# Mutating a minibinder against a Leyella lascolaii cupin domain protein

The starting design was a helical minibinder of 67 residues, and its target was a cupin domain-containing protein from Leyella lascolaii. Every structure and every effect on binding described here came from computational prediction, and none was measured.

Starting design: SRERLERLLKLVGKAFAPYKEGGEILEFIRNGKKEEALALMEKVKKEHPSEIDPGEFQFLYKQVKNL

Target sequence: MRKADLNSIAPQPTSHGCGMKRVLVSNGDVSSPVTQIAVTSLVKGERTGRHSHPTMDEFFLVRRGSIRITVGEDTEVFGADGFVSVPAGTAHEMEAVTDCEILTIGCAVV

Computed backbone of the complex, before any changes:
């Protein structure tokens, strides 16, 4: 059994220059192609830069708040329980409309 | 297996295409020089820490290590 309590995980910076994340699963913890499962927090107005991940899909479930997500050329605002996936190699970016929390799952393309 | 190696070469190639070391990493993998490939992958990640996703890197690193 692999278990964790989000409240016990020290937040760390994301690789995007903004936002904080609490990592529940790293690839080193599993035998599957899961690259990461984390909860990402953004403060209102924070933005990731436009970027892509050549070899992994990403999946985002909004836990609370609202976030504007652009995938390719399509932009939409997602509230709580909103879900979007980003295929490997697809450019995307995010902007927090309010303070928000996002469950983020990465999975390598195999 | 040849299929696994070819898929891994494609993935590593895509992830490291922006970097001058990309071709050398692939050649090390093709020639069975995995320690050299891993060291060069680490160098690139260290030099470009915000450009290569940490989880994506860890997955690819593990795949090369387990060849």
């Amino acid at each position: 059994m692999r278990k964790a309590d989000l409240n016990s995980i020290a937040p760390q910076p994301t690789s995007h220059g903004c936002g904080m994340k609490r990592v529940l699963v790293s690839n080193g913890d599993v035998s599957s192609p899961v690259t990461q499962i984390a909860v990402t927090s953004l403060v209102k107005g924070e933005r990731t830069g436009r970027h892509s991940h050549p070899t992994m899909d990403e999946f985002f479930l909004v836990r609370r708040g609202s976030i504007r997500i652009t995938v390719g050329e399509d932009t939409e605002v997602f509230g709580a329980d909103g879900f979007v996936s980003v295929p490997a190699g697809t450019a995307h970016e995010m902007e927090a409309v309010t303070d928000c929390e996002i469950l983020t799952i990465g999975c390598a393309v195999v | 297996s040849r299929e696994r190696l070819e898929r891994l070469l494609k993935l590593v190639g895509k992830a490291f295409a922006p970097y001058k070391e990309g071709g050398e990493i692939l050649e090390f993998i093709r020639n069975g020089k995995k320690e050299e490939a891993l060291a060069l992958m680490e160098k690139v990640k260290k030099e470009h820490p915000s450009e290569i996703d940490p989880g994506e890197f860890q997955f690819l690193y593990k795949q090369v290590k387990n060849l």

The binder sat mostly against target loops, using mainly its fourth helix. From that helix, E56 lay against target H53, T55 and M56 and hydrogen bonded to the side chain and backbone of T55. Binder Q58 touched target N27, while F59 rested among target N27, P33, A108 and V110. Binder K62 hydrogen bonded to the side chain of target N27 and the backbone of N27 and V30. From the first helix, L11 met target T55 and V109. The binder's loop residue D53 leaned on target H53 and M56, near the like charge of target E58.

Each candidate was a single mutation of the current lead, meaning the best design up to that point.

1. Swapping in E56H was predicted to leave the design a far weaker binder. The glutamate had hydrogen bonded to target T55, and with histidine the binder could not be placed reliably on the target. A rigid, mostly neutral ring probably could not reproduce the bonds of a carboxylate on a flexible arm.

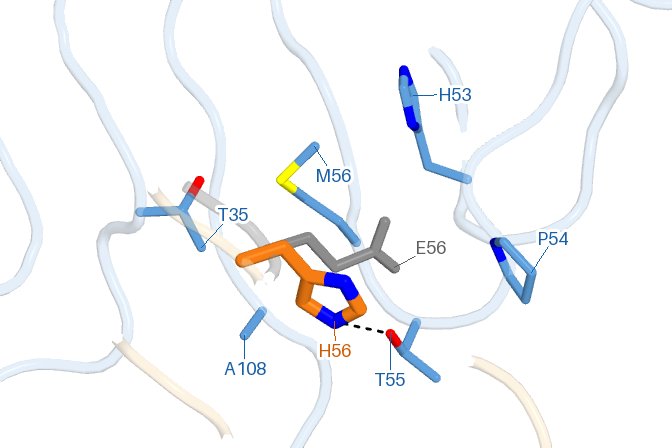
E56H is shown beside target H53, T55 and M56, with the old side chain in gray, the new one in orange and target residues in blue. In every panel, a dashed line is a polar contact in that particular model; some don't hold up in repeat predictions, and the text doesn't count them.

2. Carrying F28L, the binder was expected to attach about as firmly as before. Neither side chain at this position in the second helix kept up any contact with the target, which was consistent with the outcome. The starting design remained the current lead.

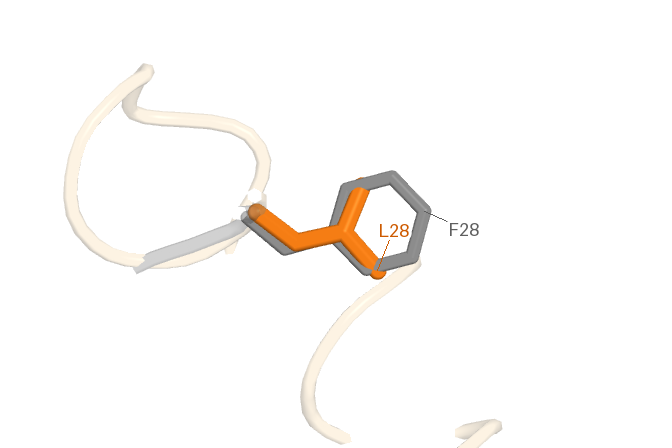
F28L is shown with no target residue close enough to draw.

3. Predicted affinity after K62Q was greatly reduced. The lysine had hydrogen bonded to target N27 and V30, and the mutant had no dependable bound arrangement. Glutamine can also donate hydrogen bonds, but it is shorter and uncharged, so it may have served the target's backbone carbonyls poorly.

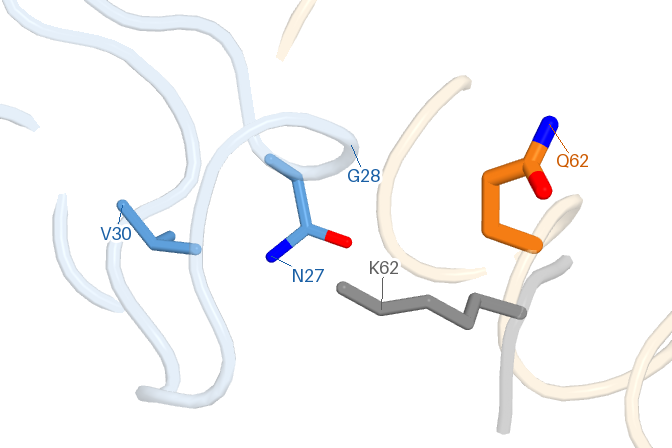
K62Q is shown with target N27, G28 and V30.

4. Swapping in K10E gave a stronger predicted binder. Neither residue at this position in the first helix contacted the target steadily, but binder R7, one turn away, now lay against target V110. The new negative charge may have helped position that arginine, although the contacts did not establish this. The candidate became the current lead.

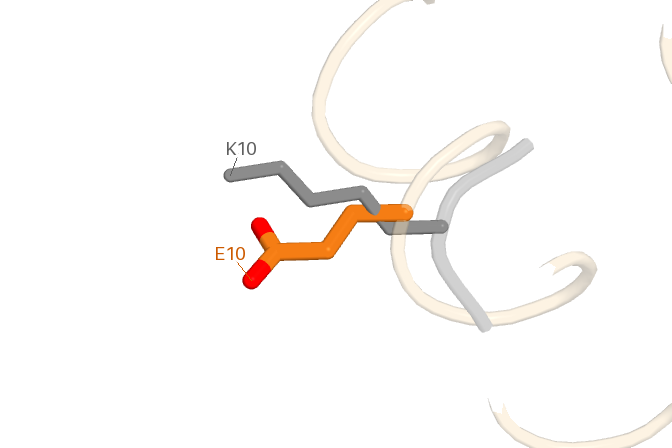
K10E is shown with no target residue in drawing range.

5. With F59W, the binder was modelled as attaching more firmly. Tryptophan kept the phenylalanine's contacts with target N27, P33, A108 and V110 and also reached S32. The larger ring plausibly covered more of this largely nonpolar patch. The current lead now carried K10E and F59W.

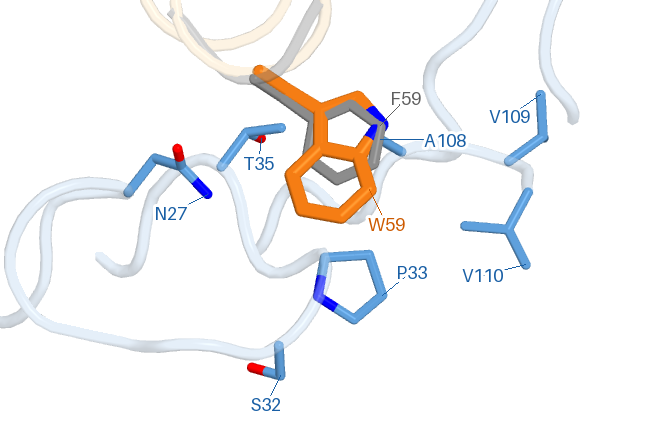
F59W is shown among target N27, S32, P33, A108 and V110.

6. After E56M, computed affinity fell sharply. In the current lead, the glutamate hydrogen bonded to target T55 and also to the backbone of target M56. With methionine, no trustworthy placement emerged. Methionine has similar length but cannot replace those bonds, suggesting that filling the space was not enough.

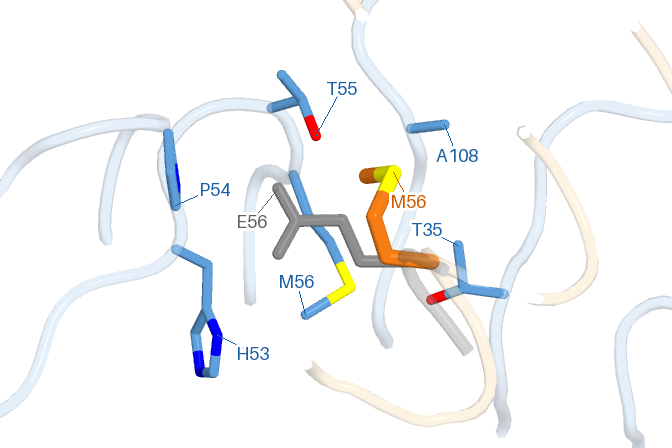
E56M is shown with target H53, T55 and M56.

7. Introducing L11Y was predicted to make a much weaker binder. Leucine had nestled against target T55, V109 and V110, whereas the tyrosine candidate found no convincing fit. These small, branched target side chains seemed to suit a compact aliphatic partner better than a long aromatic one with a polar tip.

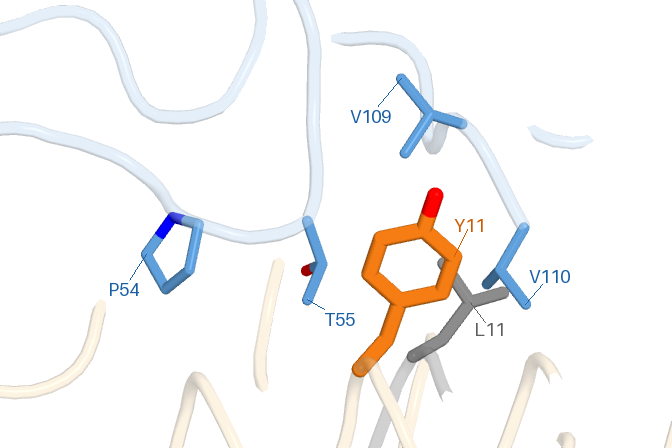
L11Y is shown beside target P54, T55, V109 and V110.

8. Carrying D53M, the binder was expected to hold on far less firmly. Methionine touched target H53 and M56 just as aspartate had, while binder W59 lost its contact with target S32. The local contacts did not explain so large a loss. Aspartate often helps set the shape of a loop, so an indirect shift was one possibility.

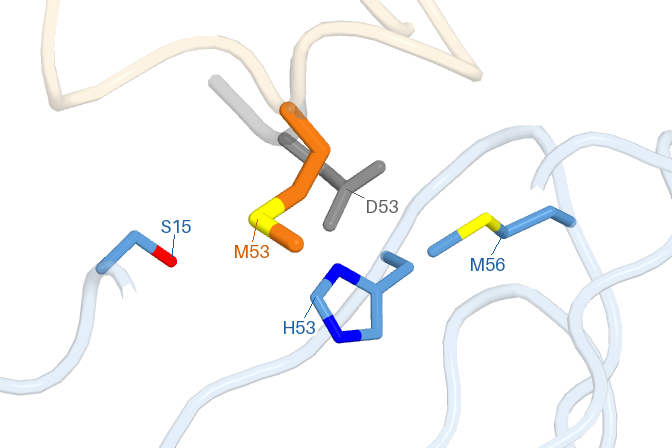
D53M is shown with target S15, H53 and M56.

9. Modelled affinity after A15I was much lower. Alanine had only grazed target P54 and T55, and isoleucine made fuller contact with both. However, binder L11 lost target V109 and binder W59 lost target S32. Isoleucine branches close to the backbone, and its bulk may have nudged the binder away from those other contacts.

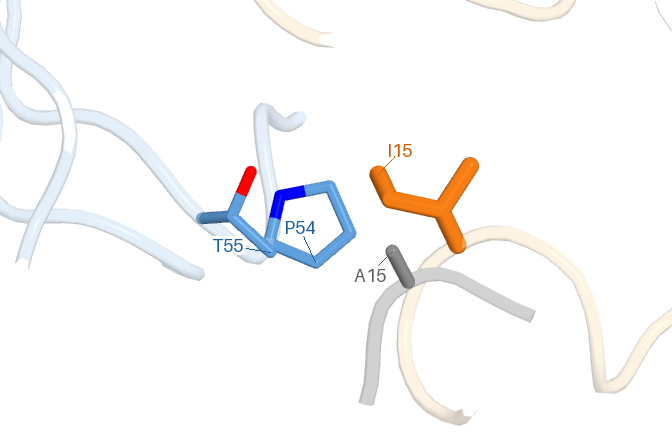
A15I is shown next to target P54 and T55.

10. Swapping in E56Y left a far weaker binder in the prediction. The glutamate's bonds to target T55 and M56 gave way to a complex too uncertain to interpret. Tyrosine has a hydroxyl, but at the far end of a bulky ring it was unlikely to stand in for the carboxylate.

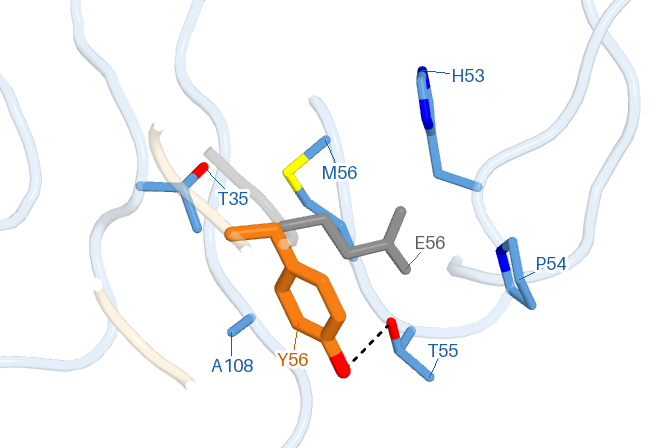
E56Y is shown among target H53, P54, T55 and M56.

11. With E56Q, the binder was predicted to attach much less firmly. Glutamine has nearly the shape of the glutamate that bonded to target T55 and M56, yet it too yielded no reliable complex. This close comparison pointed to the carboxylate itself, since the amide removes the charge and turns an accepting oxygen into a donor group.

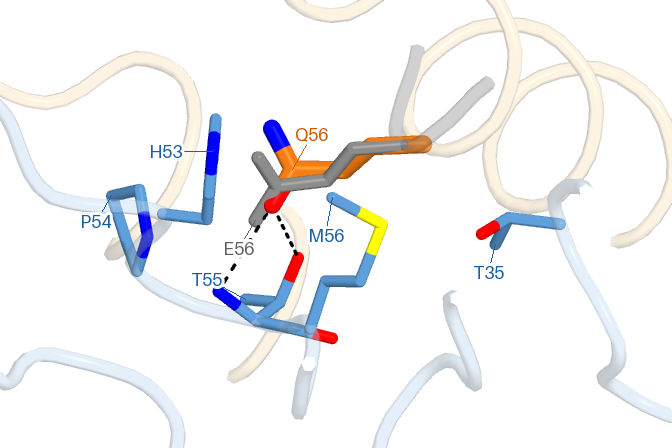
E56Q is shown beside target H53, T55 and M56.

12. Expected affinity after R7M dropped steeply. Arginine had both touched target V110 and hydrogen bonded to its backbone, and methionine kept only the touch. Elsewhere, binder L11 parted from target V109, W59 parted from target S32, and E56 lost its bond to the backbone of target M56. The arginine's bond may have steadied the seating of the whole binder.

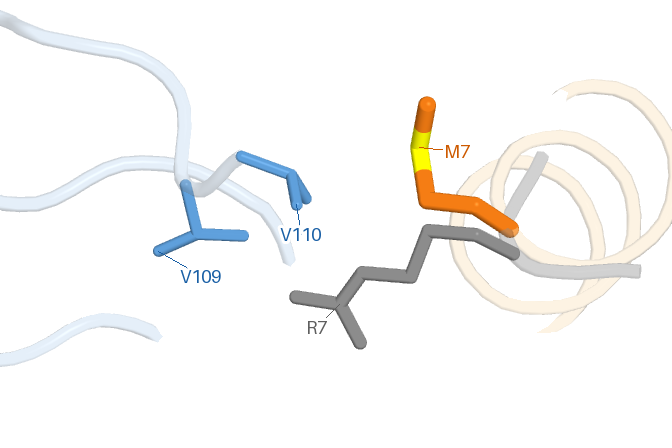
R7M is shown with target V109 and V110.

13. Introducing A15L produced a stronger modelled binder. Leucine settled against target P54, which alanine had scarcely reached. Binder E56 gained a hydrogen bond to target H53, and binder L60 came into contact with target T55. Leucine branches farther from the backbone than isoleucine and suits helices better, which may have let it fill the gap with less strain. A15L joined K10E and F59W in the current lead.

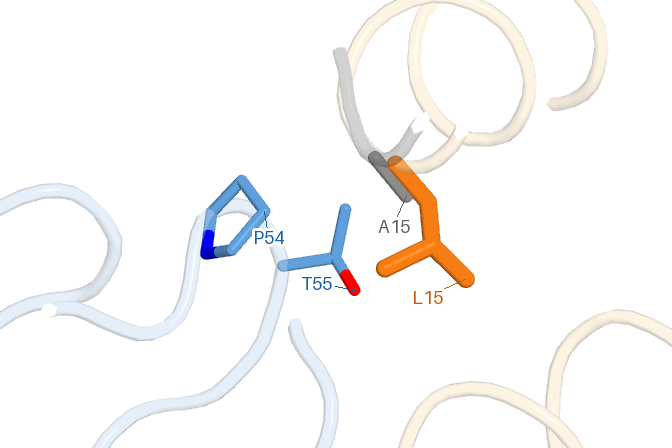
A15L is shown next to target P54 and T55.

14. Carrying A17E, the binder was computed to attach with roughly equal firmness. This loop position had no lasting contact with the target before or after, so the added charge apparently found no partner there. The mutation was not kept.

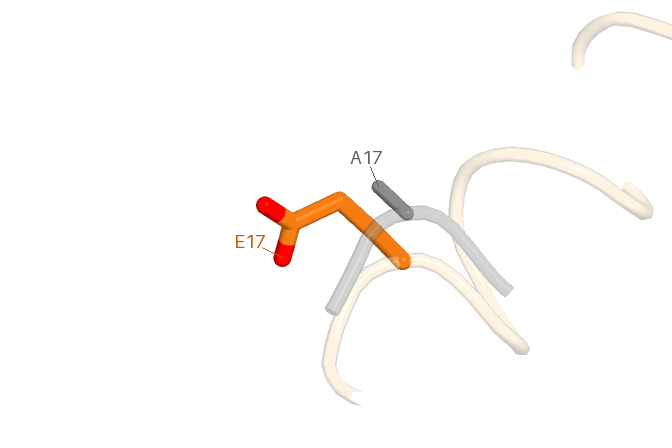
A17E is shown with no target residue near enough to appear.

15. Predicted affinity after the reversion W59F was essentially unchanged. Both rings lay against target P33, A108 and V110. Phenylalanine gave up target S32, but its backbone formed a hydrogen bond to target N27, perhaps in compensation. Tryptophan's earlier advantage thus seemed to depend on the rest of the design, which now included L15. The current lead retained W59.

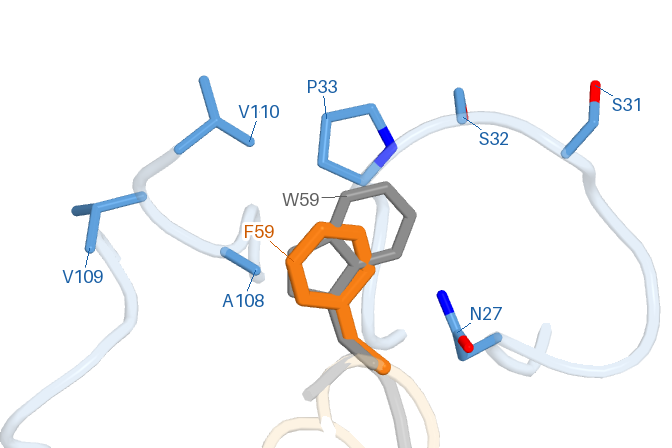
W59F is shown among target N27, S32, P33, A108 and V110.

16. Swapping in D53L was expected to leave a weaker binder. Leucine preserved the aspartate's contact with target H53, but binder E56 lost its hydrogen bond to that histidine. As with methionine, a larger nonpolar residue in this loop appeared to disturb contacts beyond its own.

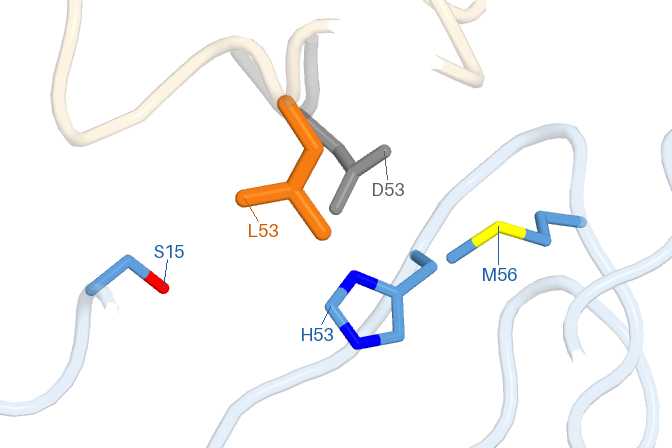
D53L is shown with target S15, H53 and M56.

17. With K45G, the binder's modelled attachment was about as firm as before. This position in the third helix did not engage the target consistently with either residue. Glycine generally destabilizes helices, but no clear cost appeared at the interface. The current lead kept its lysine.

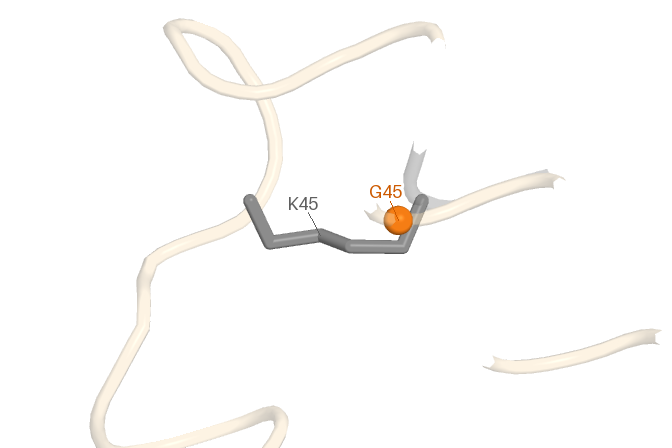
K45G is shown with no target residue close enough to include.

18. Computed affinity after A39E stayed about the same. Neither alanine nor glutamate, again in the third helix, made a persistent contact with the target. Together with A17E, this suggested that the benefit of K10E was not a general reward for negative charge. The mutation was left out.

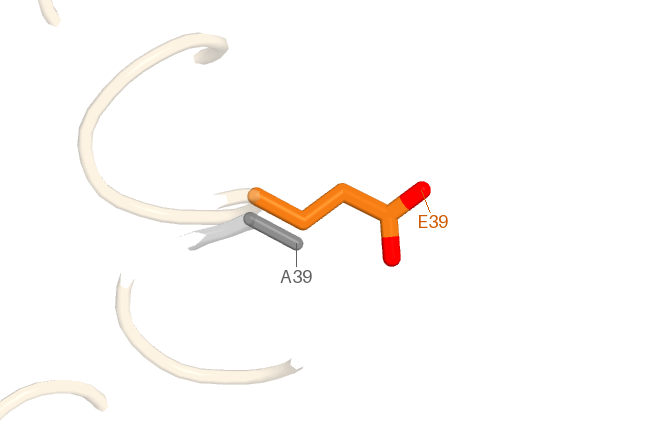
A39E is shown with no target residue within drawing distance.

19. Introducing L15Y was predicted to make a far weaker binder. Tyrosine lay against target T55 instead of P54, while binder L60 lost target T55 and binder L11 lost target V110. The large ring probably crowded its neighbours out of position, and the current lead kept its leucine.

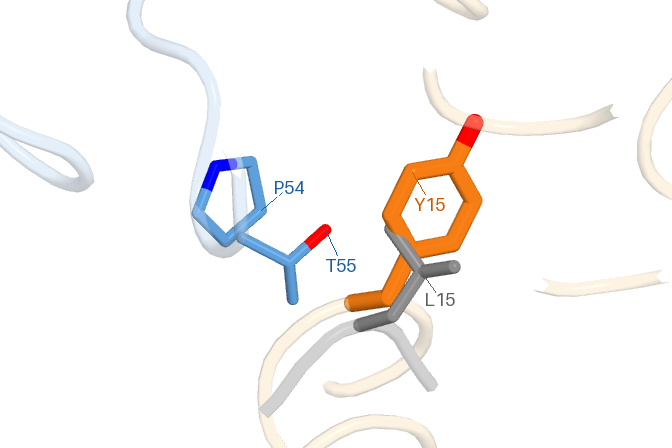
L15Y is shown beside target P54 and T55.

The best design overall was candidate 13, which carried K10E, A15L and F59W. It was predicted to bind far better than the starting design, and its interface was modelled with confidence.

Final design: SRERLERLLELVGKLFAPYKEGGEILEFIRNGKKEEALALMEKVKKEHPSEIDPGEFQWLYKQVKNL

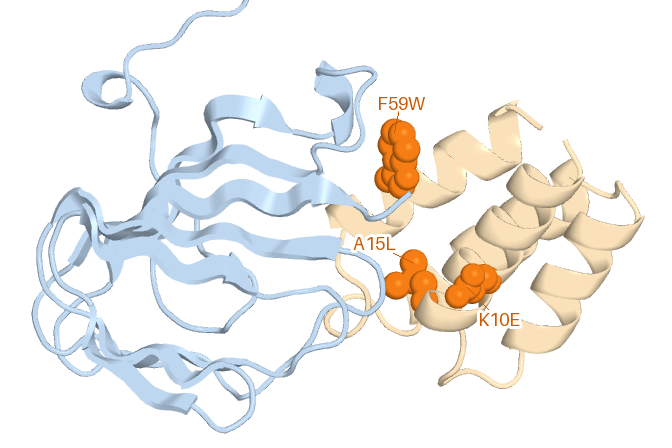
The whole final complex is shown with the target in pale blue, the binder in pale orange and the side chains that differ from the start as orange spheres.

For this target, the predictions favored charged side chains that hydrogen bond to the backbone of its loops. Binder position 56 called for glutamate against target H53, T55 and M56, and even glutamine was a poor substitute. Lysine at 62 suited target N27 and V30, and arginine at 7 suited target V110, although each was compared with only one alternative.

Around these anchors, the predictions favored nonpolar side chains of the right shape. Leucine at binder position 11 fitted target T55, V109 and V110, and leucine at 15 fitted target P54. An aromatic ring at 59 covered target P33, A108 and V110, with tryptophan and phenylalanine about equal in the final setting. Aspartate was preferred at 53, beside target H53, and glutamate at 10 appeared to help indirectly. Binder Q58 and L60 also touched the target but were never varied.

The changes to avoid, by these predictions, were removing the charged anchors, placing tyrosine at binder position 11 or 15, placing isoleucine at 15, and putting a larger nonpolar residue at 53. The mutations tried at binder positions 17, 28, 39 and 45, none in steady contact with the target, made little predicted difference.